Q: Here are the sequences.

Target, a Myxococcia YceI-like lipid/polyisoprenoid-binding domain protein: MSEHTGFQAGTWTLGQDDGWLHLHTWKSGLLSAVGHDLLLDMKSFSLEITAEEDGHASVSLHIPKDHFEVLTPENLKDKDKRDIQNNIRKHLPSDIRFSGRANWNSETRVQVAGELQLGGRQAPITFSAEREGELLHGKMRLSHKDLGITPFRAPLGVIKLKDELDFSFRLNFSSLLLKS

Starting nanobody: QVQLVESGGGLVQAGDSLRLSCAASGRTFSTYAMGWFRQALGKEREFVAVIGYIAGNTYYTDSVKGRFTISRDNAKNTVYLQMNSLKPEDTAVYYCARRRRSGRYPPYTEEAYDYWGQGTQVTVSS

A model of the two together, with the target as the first chain:
């Protein structure tokens, strides 16, 4: 294991000033062309990382359920955007939480394994993140069913979201990453 | 707007214990990591301890490990610093601070914190 790979030892906190966390939902059904895929920018999230001297780290994430903004579609009228956001807030059962471990398996790749918690349900998740300089980015696919949430539906019920949703992130880890 | 008010300081003898409290106002205490710093007369303010809010992980400066314990009670919006086996070199004004949700600065630096209390004096006589 290279001494120039991984996390600097210590306890660190990252948030929305360090980058972004996105949740992407996908429409489906016969009238999918008339509905919208939604991209949510999660606000006020907190990522706590406690890195050990051996390069392993524990990772804890908290995403408040009420703190997000719909980014796409970009052309939504203000009222429509508010209505969509309010409907999502009504249907999210709780804040989103994750706890797990991060282990570097190359100079540029870290594997993360842990449990996502939402609404009293837990789902095991494993994913990889890629290092590009001072940035880490990654994505993973989740299921509404496994998370115990009901996908958003249009008022007339003719537009449905897929059971699957994509979670992605891109965060600046500059002060906590060991220089390569 | 956040206000932090420390209390519990005082004059004690070497070997004594003392518990500091930091009462926080505002809606966001329970979603932030919180820290303690101290400043001895004529010296720069230095990091003592920090506690996270998600998993409650803690981190201490070396000189206080094993003697000091940081804890929090989110129902009371309060952070504590239990100080055991006090030494004269622990004499300082102790400050409570709220950790930014930003990875720009290391957790032991003042820049990592965006709100500060007014401080409480701890004096340890030999």
């Amino acid at each position: 294991m290279s001494e120039h790979t991984g996390f600097q030892a210590g306890t660190w906190t990252l948030g929305q000033d360090d980058g972004w966390l996105h949740l992407h939902t996908w429409k489906s059904g016969l009238l999918s062309a008339v509905g919208h895929d939604l991209l949510l920018d999660m606000k006020s999230f907190s990522l706590e990382i406690t890195a050990e001297e051996d390069g392993h780290a524990s990772v804890s994430l908290h995403i408040p359920k009420d703190h997000f903004e719909v980014l796409t579609p970009e052309n939504l009228k203000d009222k429509d955007k508010r209505d969509i956001q309010n409907n999502i807030r009504k249907h999210l059962p709780s804040d989103i939480r994750f706890s797990g471990r991060a282990n570097w398996n190359s100079e540029t790749r870290v594997q993360v394994a842990g449990e996502l918690q939402l609404g009293g349900r837990q789902a095991p998740i494993t994913f990889s993140a890629e290092r590009e300089g001072e940035l880490l980015h990654g994505k993973m696919r989740l299921s509404h069913k496994d998370l115990g949430i009901t996908p958003f539906r249009a008022p007339l019920g003719v537009i449905k979201l897929k059971d699957e949703l994509d979670f992605s992130f891109r965060l600046n880890f500059s002060s906590l990453l060991l220089k390569s | 707007q956040v206000q932090l008010v420390e209390s519990g300081g005082g004059l004690v003898q070497a070997g004594d214990s003392l518990r500091l409290s930091c009462a926080a106002s505002g809606r966001t205490f329970s979603t932030y990591a919180m820290g303690w710093f101290r400043q001895a007369l004529g010296k720069e303010r230095e990091f003592v301890a920090v506690i996270g809010y998600i998993a409650g992980n803690t981190y201490y400066t070396d000189s206080v490990k094993g003697r000091f314990t940081i804890s929090r009670d989110n129902a009371k919006n309060t952070v504590y610093l239990q100080m055991n086996s006090l030494k004269p070199e622990d004499t300082a004004v102790y400050y409570c601070a709220r950790r930014r949700r930003s990875g720009r600065y290391p957790p032991y630096t003042e820049e990592a914190y965006d709100y500060w209390g007014q401080g409480t004096q701890v004096t340890v006589s030999s």

Where do they meet?

A: Mainly on the target's strands, with CDR2 near target Ser46, Glu48 and His62, and CDR3 along target Gly10 to Thr13. Numbering is sequential along each chain, without an antibody scheme. All structures and outcomes here are a model's predictions, plausible but unverified by measurement.

Q: The first round mutates the nanobody's CDR3: Arg99→Met, where arginine rests against target Thr13. Does it improve, impair or maintain binding?

A: It is predicted to impair it. Methionine only grazes target Thr11 and Thr13, and that looser fit probably outweighs a new contact between nanobody Tyr59 and target Ala9.

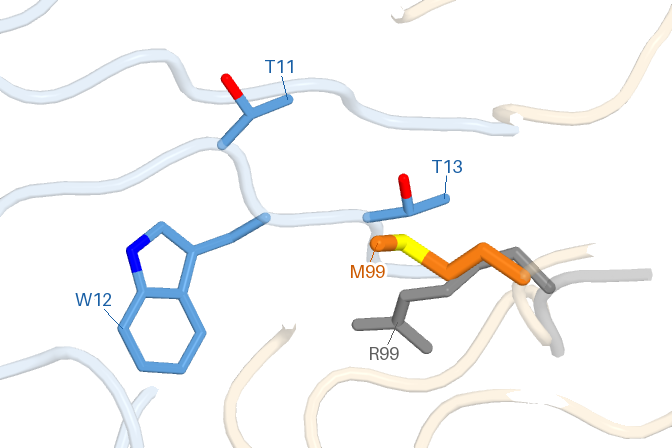
Arg99→Met beside target Thr11, Trp12 and Thr13, with the old side chain gray, the new one orange and the target blue. Dashes in these pictures mark polar contacts in a single prediction; some don't hold up in repeat predictions, and the text doesn't count them.

Q: CDR2's Ala55 skims target Glu48 and Ser60. Is Ala55→Asp expected to enhance or reduce affinity?

A: It is expected to reduce it sharply, and the complex cannot be placed reliably. A negative charge near Glu48 may be repelled, or the larger side chain may not fit.

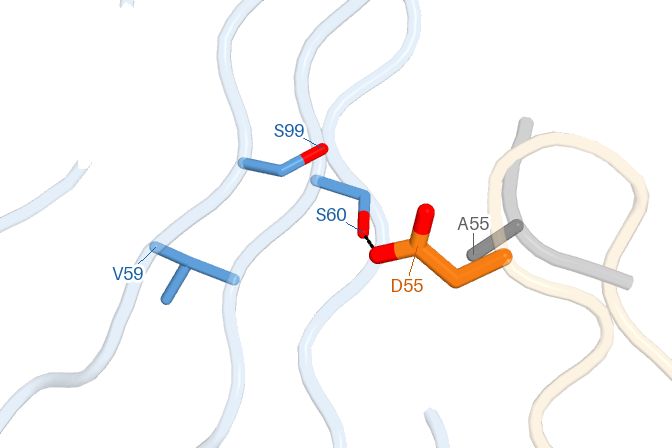
Ala55→Asp near target Val59, Ser60 and Ser99.

Q: In CDR3, Arg99 leans on target Thr13 and Arg100 brushes it. With Arg99→Trp and Arg100→Gln, does the nanobody bind less well than the incumbent, the best design so far?

A: Yes, far less well by prediction, with no dependable binding mode. Tryptophan's bulk or the loss of positive charge could be responsible, but the mutations cannot be judged separately.

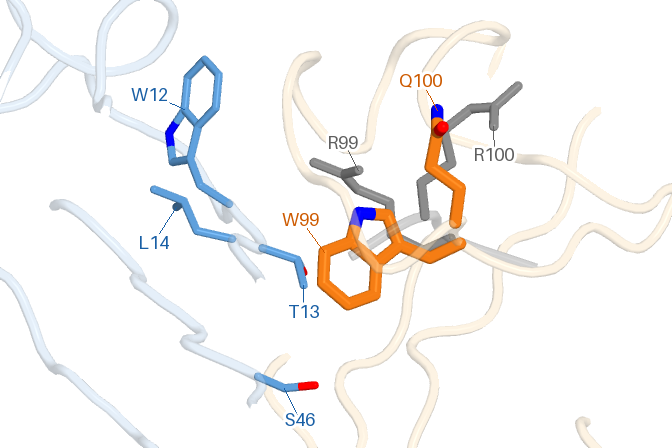
Arg99→Trp and Arg100→Gln, overlaid on the incumbent's pose by target Trp12, Thr13, Leu14 and Ser46.

Q: CDR2's Tyr53 lies against target Ser46 and His62, hydrogen-bonds to both, and bonds to target Glu48 through its backbone. What is the estimate for Tyr53→Gly?

A: Binding is predicted to be badly impaired, and the pose becomes uncertain. Glycine removes both ring and hydroxyl, which presumably anchor the loop through shape and polar bonding together.

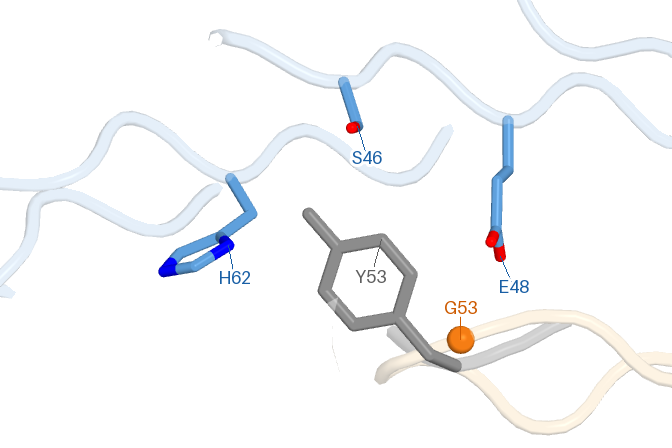
Tyr53→Gly, overlaid on the incumbent's pose by target Ser46, Glu48 and His62.

Q: CDR3's Ser102 lightly contacts target Thr13, Leu14 and Asp18. Should Ser102→His raise or lower affinity?

A: A large drop is expected, with no trustworthy placement. A ring may be too big where the loop runs so close to the target.

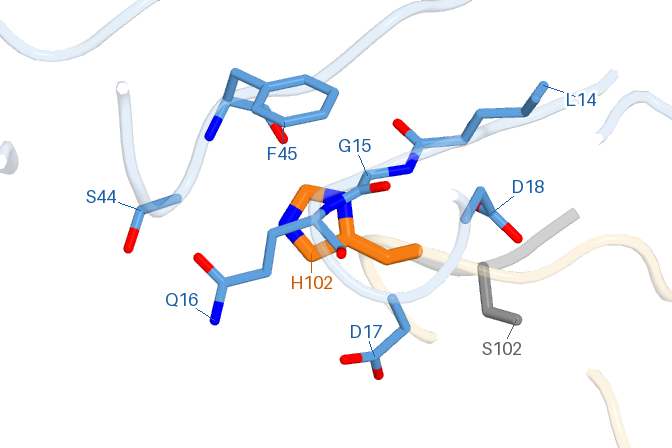
Ser102→His, overlaid on the incumbent's pose by target Leu14 to Asp18, Ser44 and Phe45.

Q: CDR3's Pro107 sits against target Thr11 and Trp12. Does Pro107→Ser bind less well than the incumbent?

A: No, it is predicted to bind far better, and becomes the incumbent. Serine stays against Thr11, forms a backbone-to-backbone hydrogen bond with it, and also bonds to that backbone through its side chain. Proline lacks an amide hydrogen, so replacing it probably lets the loop pair with the target strand.

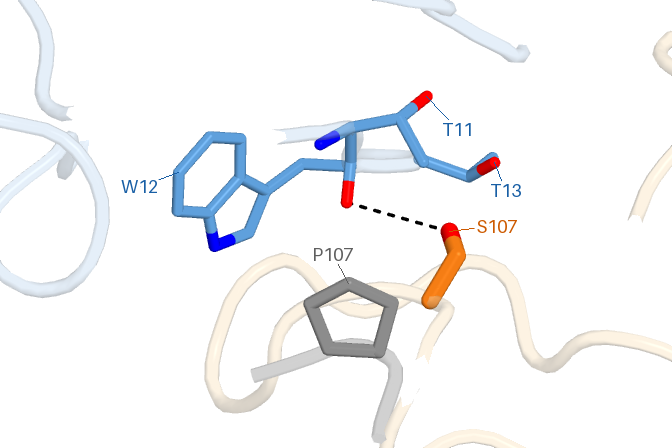
Pro107→Ser beside target Thr11, Trp12 and Thr13.

Q: Nanobody Arg99 still rests on target Thr13, and Ser107 has those bonds to target Thr11. Do Arg99→Ile and Ser107→Gly together improve, impair or maintain binding?

A: They are predicted to improve it, and both carry forward. Isoleucine keeps the Thr13 contact, while glycine retains just the backbone bond to Thr11. Nanobody Val50, Tyr53 and Tyr59 gain contact with target Thr11, Glu48 and Thr50 respectively, though nanobody Arg101 loses a backbone bond to target Gly15. Smaller side chains may let the nanobody settle closer, but neither mutation can take the credit alone.

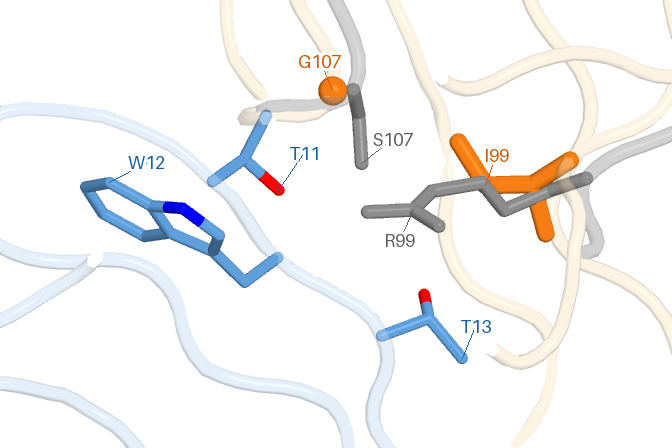
Ser107→Gly and Arg99→Ile beside target Thr11, Trp12 and Thr13.

Q: CDR2's Ile54 nestles among target Ser46, Glu48, Ser60, Leu61 and His62, its backbone bonding to Glu48. Is Ile54→Ala expected to be enhancing or reducing?

A: Strongly reducing, in a prediction that leaves the pose unresolved. A methyl group probably cannot cover the patch that isoleucine fills.

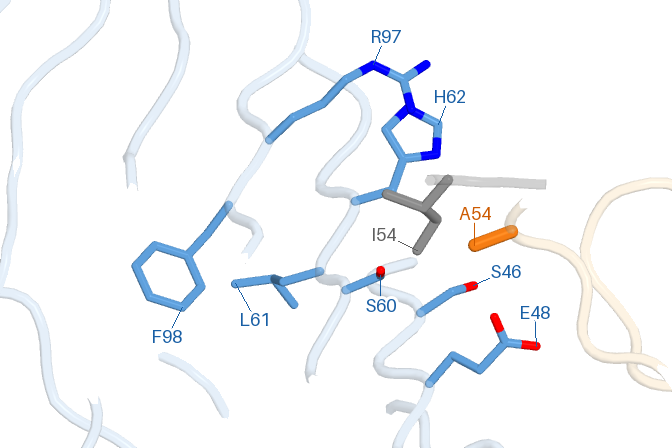
Ile54→Ala near target Ser46, Glu48, Ser60, Leu61, His62, Arg97 and Phe98.

Q: Nanobody Gly107 pairs its backbone with target Thr11. Does Gly107→His bind less well than the incumbent?

A: Yes, it is predicted to bind less well. Histidine keeps that pairing, adds hydrogen bonds to target Thr11 and Thr13, and lies against Thr11 and Trp12. These contacts do not explain the decline, though accommodating a ring may carry a cost.

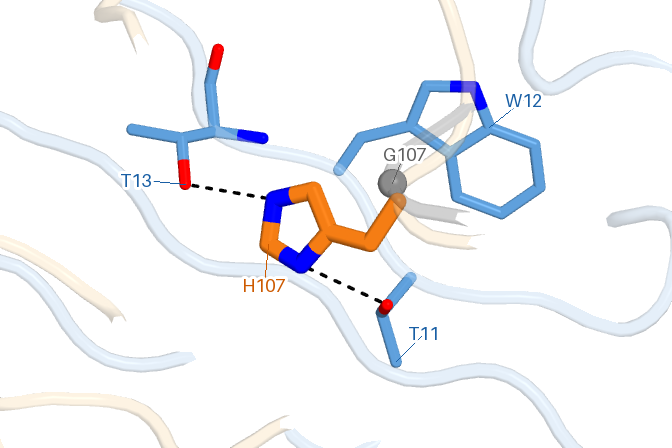
Gly107→His beside target Thr11, Trp12 and Thr13.

Q: Nanobody Ser102 and Gly103 now both pair with target Thr13's backbone, and Gly103's backbone also bonds to target Asp18 and Ser175. What is the estimate for Ser102→Asn with Gly103→Ala?

A: Predicted binding is severely impaired. Asparagine rests on target Gly15, alanine merely brushes Thr13, and those hydrogen bonds vanish, as does nanobody Arg101's bond to target Ser46. The turn may need small residues or glycine's unusual backbone angles; either mutation could be the cause.

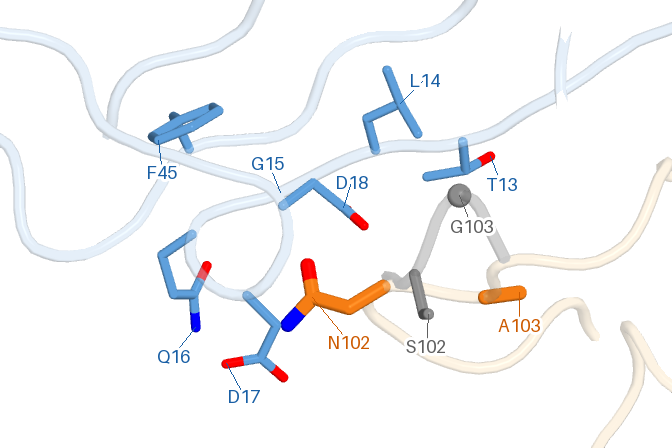
Ser102→Asn and Gly103→Ala beside target Thr13 to Asp18 and Phe45.

Q: Consider nanobody Ile54, amid target Ser46, Glu48 and Ser60 to His62. Should Ile54→Leu enhance or reduce affinity?

A: The expected reduction is large, and the docking is unreliable. Leucine has the same size but branches farther from the backbone. Taken with alanine, this suggests that the patch needs isoleucine's shape as well as its volume.

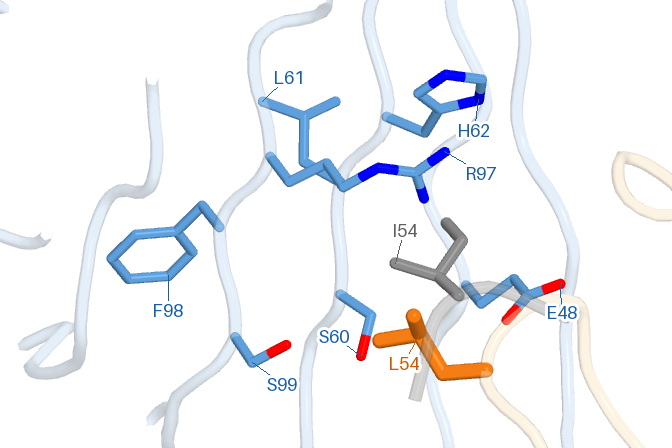
Ile54→Leu, overlaid on the incumbent's pose by target Glu48, Ser60 to His62 and Arg97 to Ser99.

Q: In CDR3, Ser102 pairs with target Thr13's backbone, and Tyr105 skims target Trp12 and Ser175. Does Ser102→Gly with Tyr105→Pro bind less well than the incumbent?

A: Yes, according to the prediction. Glycine loses the pairing and only grazes target Thr13 to Gly15 and Asp18, while proline brushes Trp12. Nanobody Arg104 gains a salt bridge to Asp18, but nanobody Arg101 and Gly103 lose their bonds to target Ser46 and Ser175 respectively. Either mutation might be reshaping the loop.

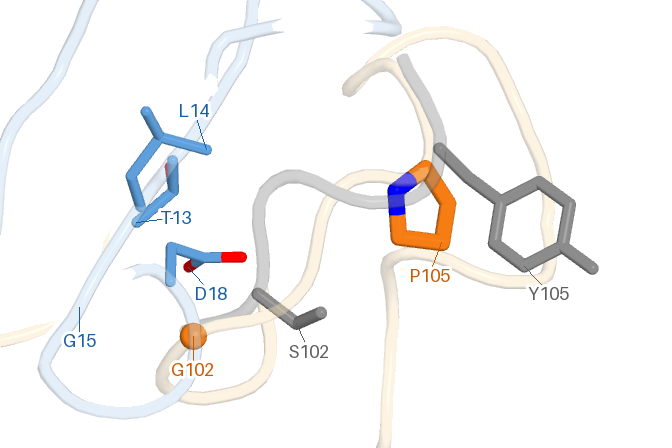
Ser102→Gly and Tyr105→Pro near target Thr13, Leu14, Gly15 and Asp18.

Q: CDR3's Arg101 lies against target Ser46 and hydrogen-bonds to it. Does Arg101→Lys improve, impair or maintain binding?

A: It is predicted to maintain it, so the incumbent stays. Lysine keeps both interactions and also contacts target Thr13. Either long, positively charged hydrogen-bond donor seems to serve.

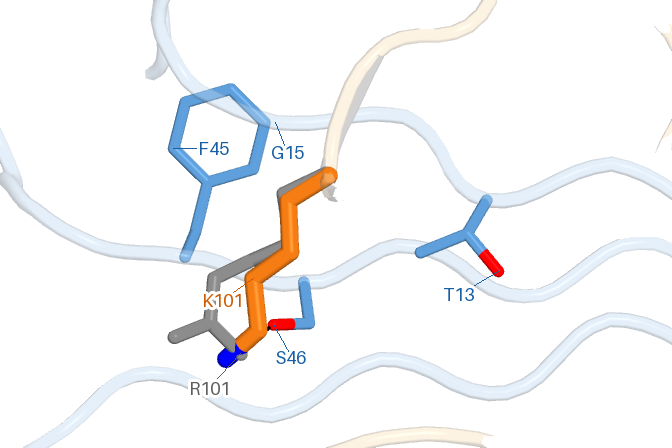
Arg101→Lys near target Thr13, Gly15, Phe45 and Ser46.

Q: Nanobody Ala55 sits just within reach of target Glu48, Ser60 and Ser99. Is Ala55→Leu expected to be enhancing or reducing?

A: It is expected to be heavily reducing. Leucine presses against Ser60 and Ser99, but nanobody Tyr53 loses its bond to target Ser46, Ile54 its contact with that serine, and Tyr59 its contact with target Thr50. The extra bulk probably levers CDR2 out of place, and size could explain the aspartate result too.

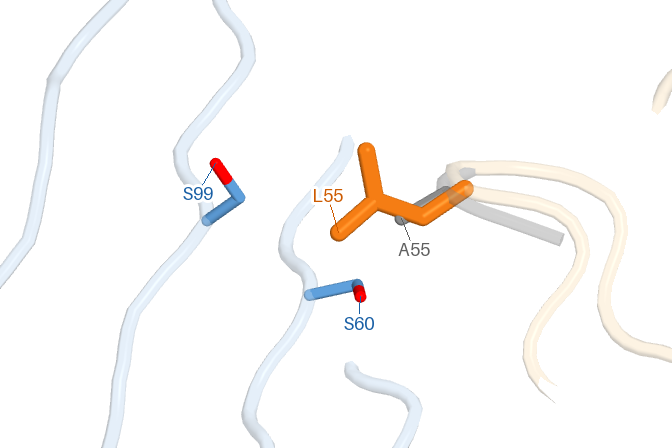
Ala55→Leu beside target Ser60 and Ser99.

Q: CDR2's Gly52 makes faint contact with target Glu48. Does Gly52→Lys bind less well than the incumbent?

A: Yes, far less well by prediction, and no convincing pose emerges. Although lysine's charge complements glutamate, there is probably no room for its side chain.

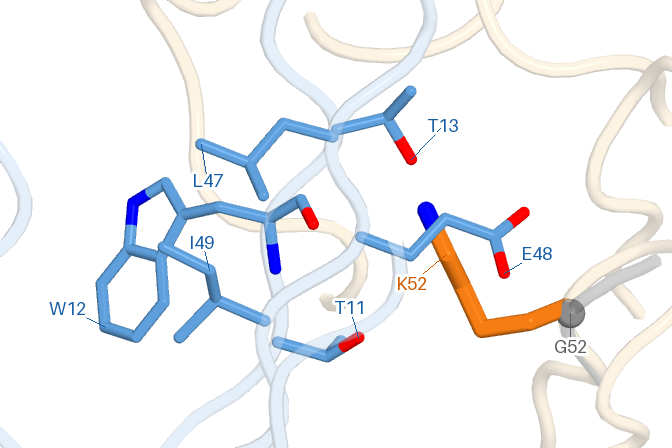
Gly52→Lys, overlaid on the incumbent's pose by target Thr11 to Thr13 and Leu47 to Ile49.

Q: Which design is best overall?

A: The one carrying Arg99→Ile and Pro107→Gly, the latter reached by way of serine. It is predicted to bind far better than the start, with a confidently modelled interface.

Its sequence: QVQLVESGGGLVQAGDSLRLSCAASGRTFSTYAMGWFRQALGKEREFVAVIGYIAGNTYYTDSVKGRFTISRDNAKNTVYLQMNSLKPEDTAVYYCARIRRSGRYPGYTEEAYDYWGQGTQVTVSS

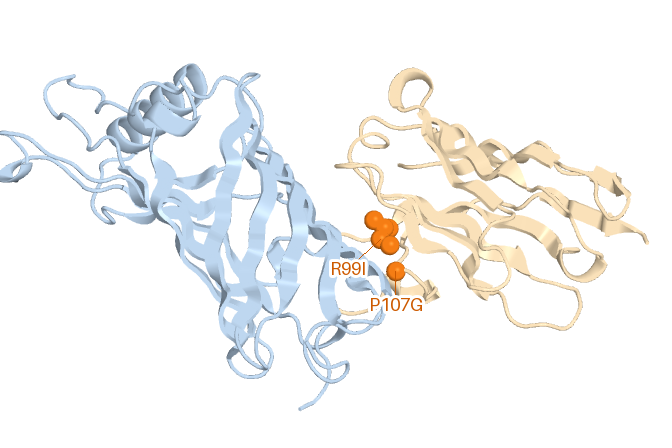
The whole final complex, with the target pale blue, the nanobody pale orange and the side chains that differ from the start as orange spheres.

Q: What does this target want from a binder?

A: The predictions favor a closely fitted CDR2 and backbone pairing from CDR3. In CDR2, they favor Tyr53's ring and hydroxyl at target Ser46 and His62, and Ile54's particular branching across target Glu48 and Ser60 to His62, flanked by tiny Gly52 and Ala55.

In CDR3, they favor a small residue with a free backbone amide at 107, facing target Thr11, and Ser102 and Gly103 paired with target Thr13. Arginine or lysine at 101 reaches target Ser46. Isoleucine suits 99, though it is only assessed alongside Gly107.

They disfavor proline or histidine at 107, methionine at 99, shrinking 53, reshaping 54, and enlarging 52, 55 or 102. A new contact appears to be of little value when it displaces the existing hydrogen bonds.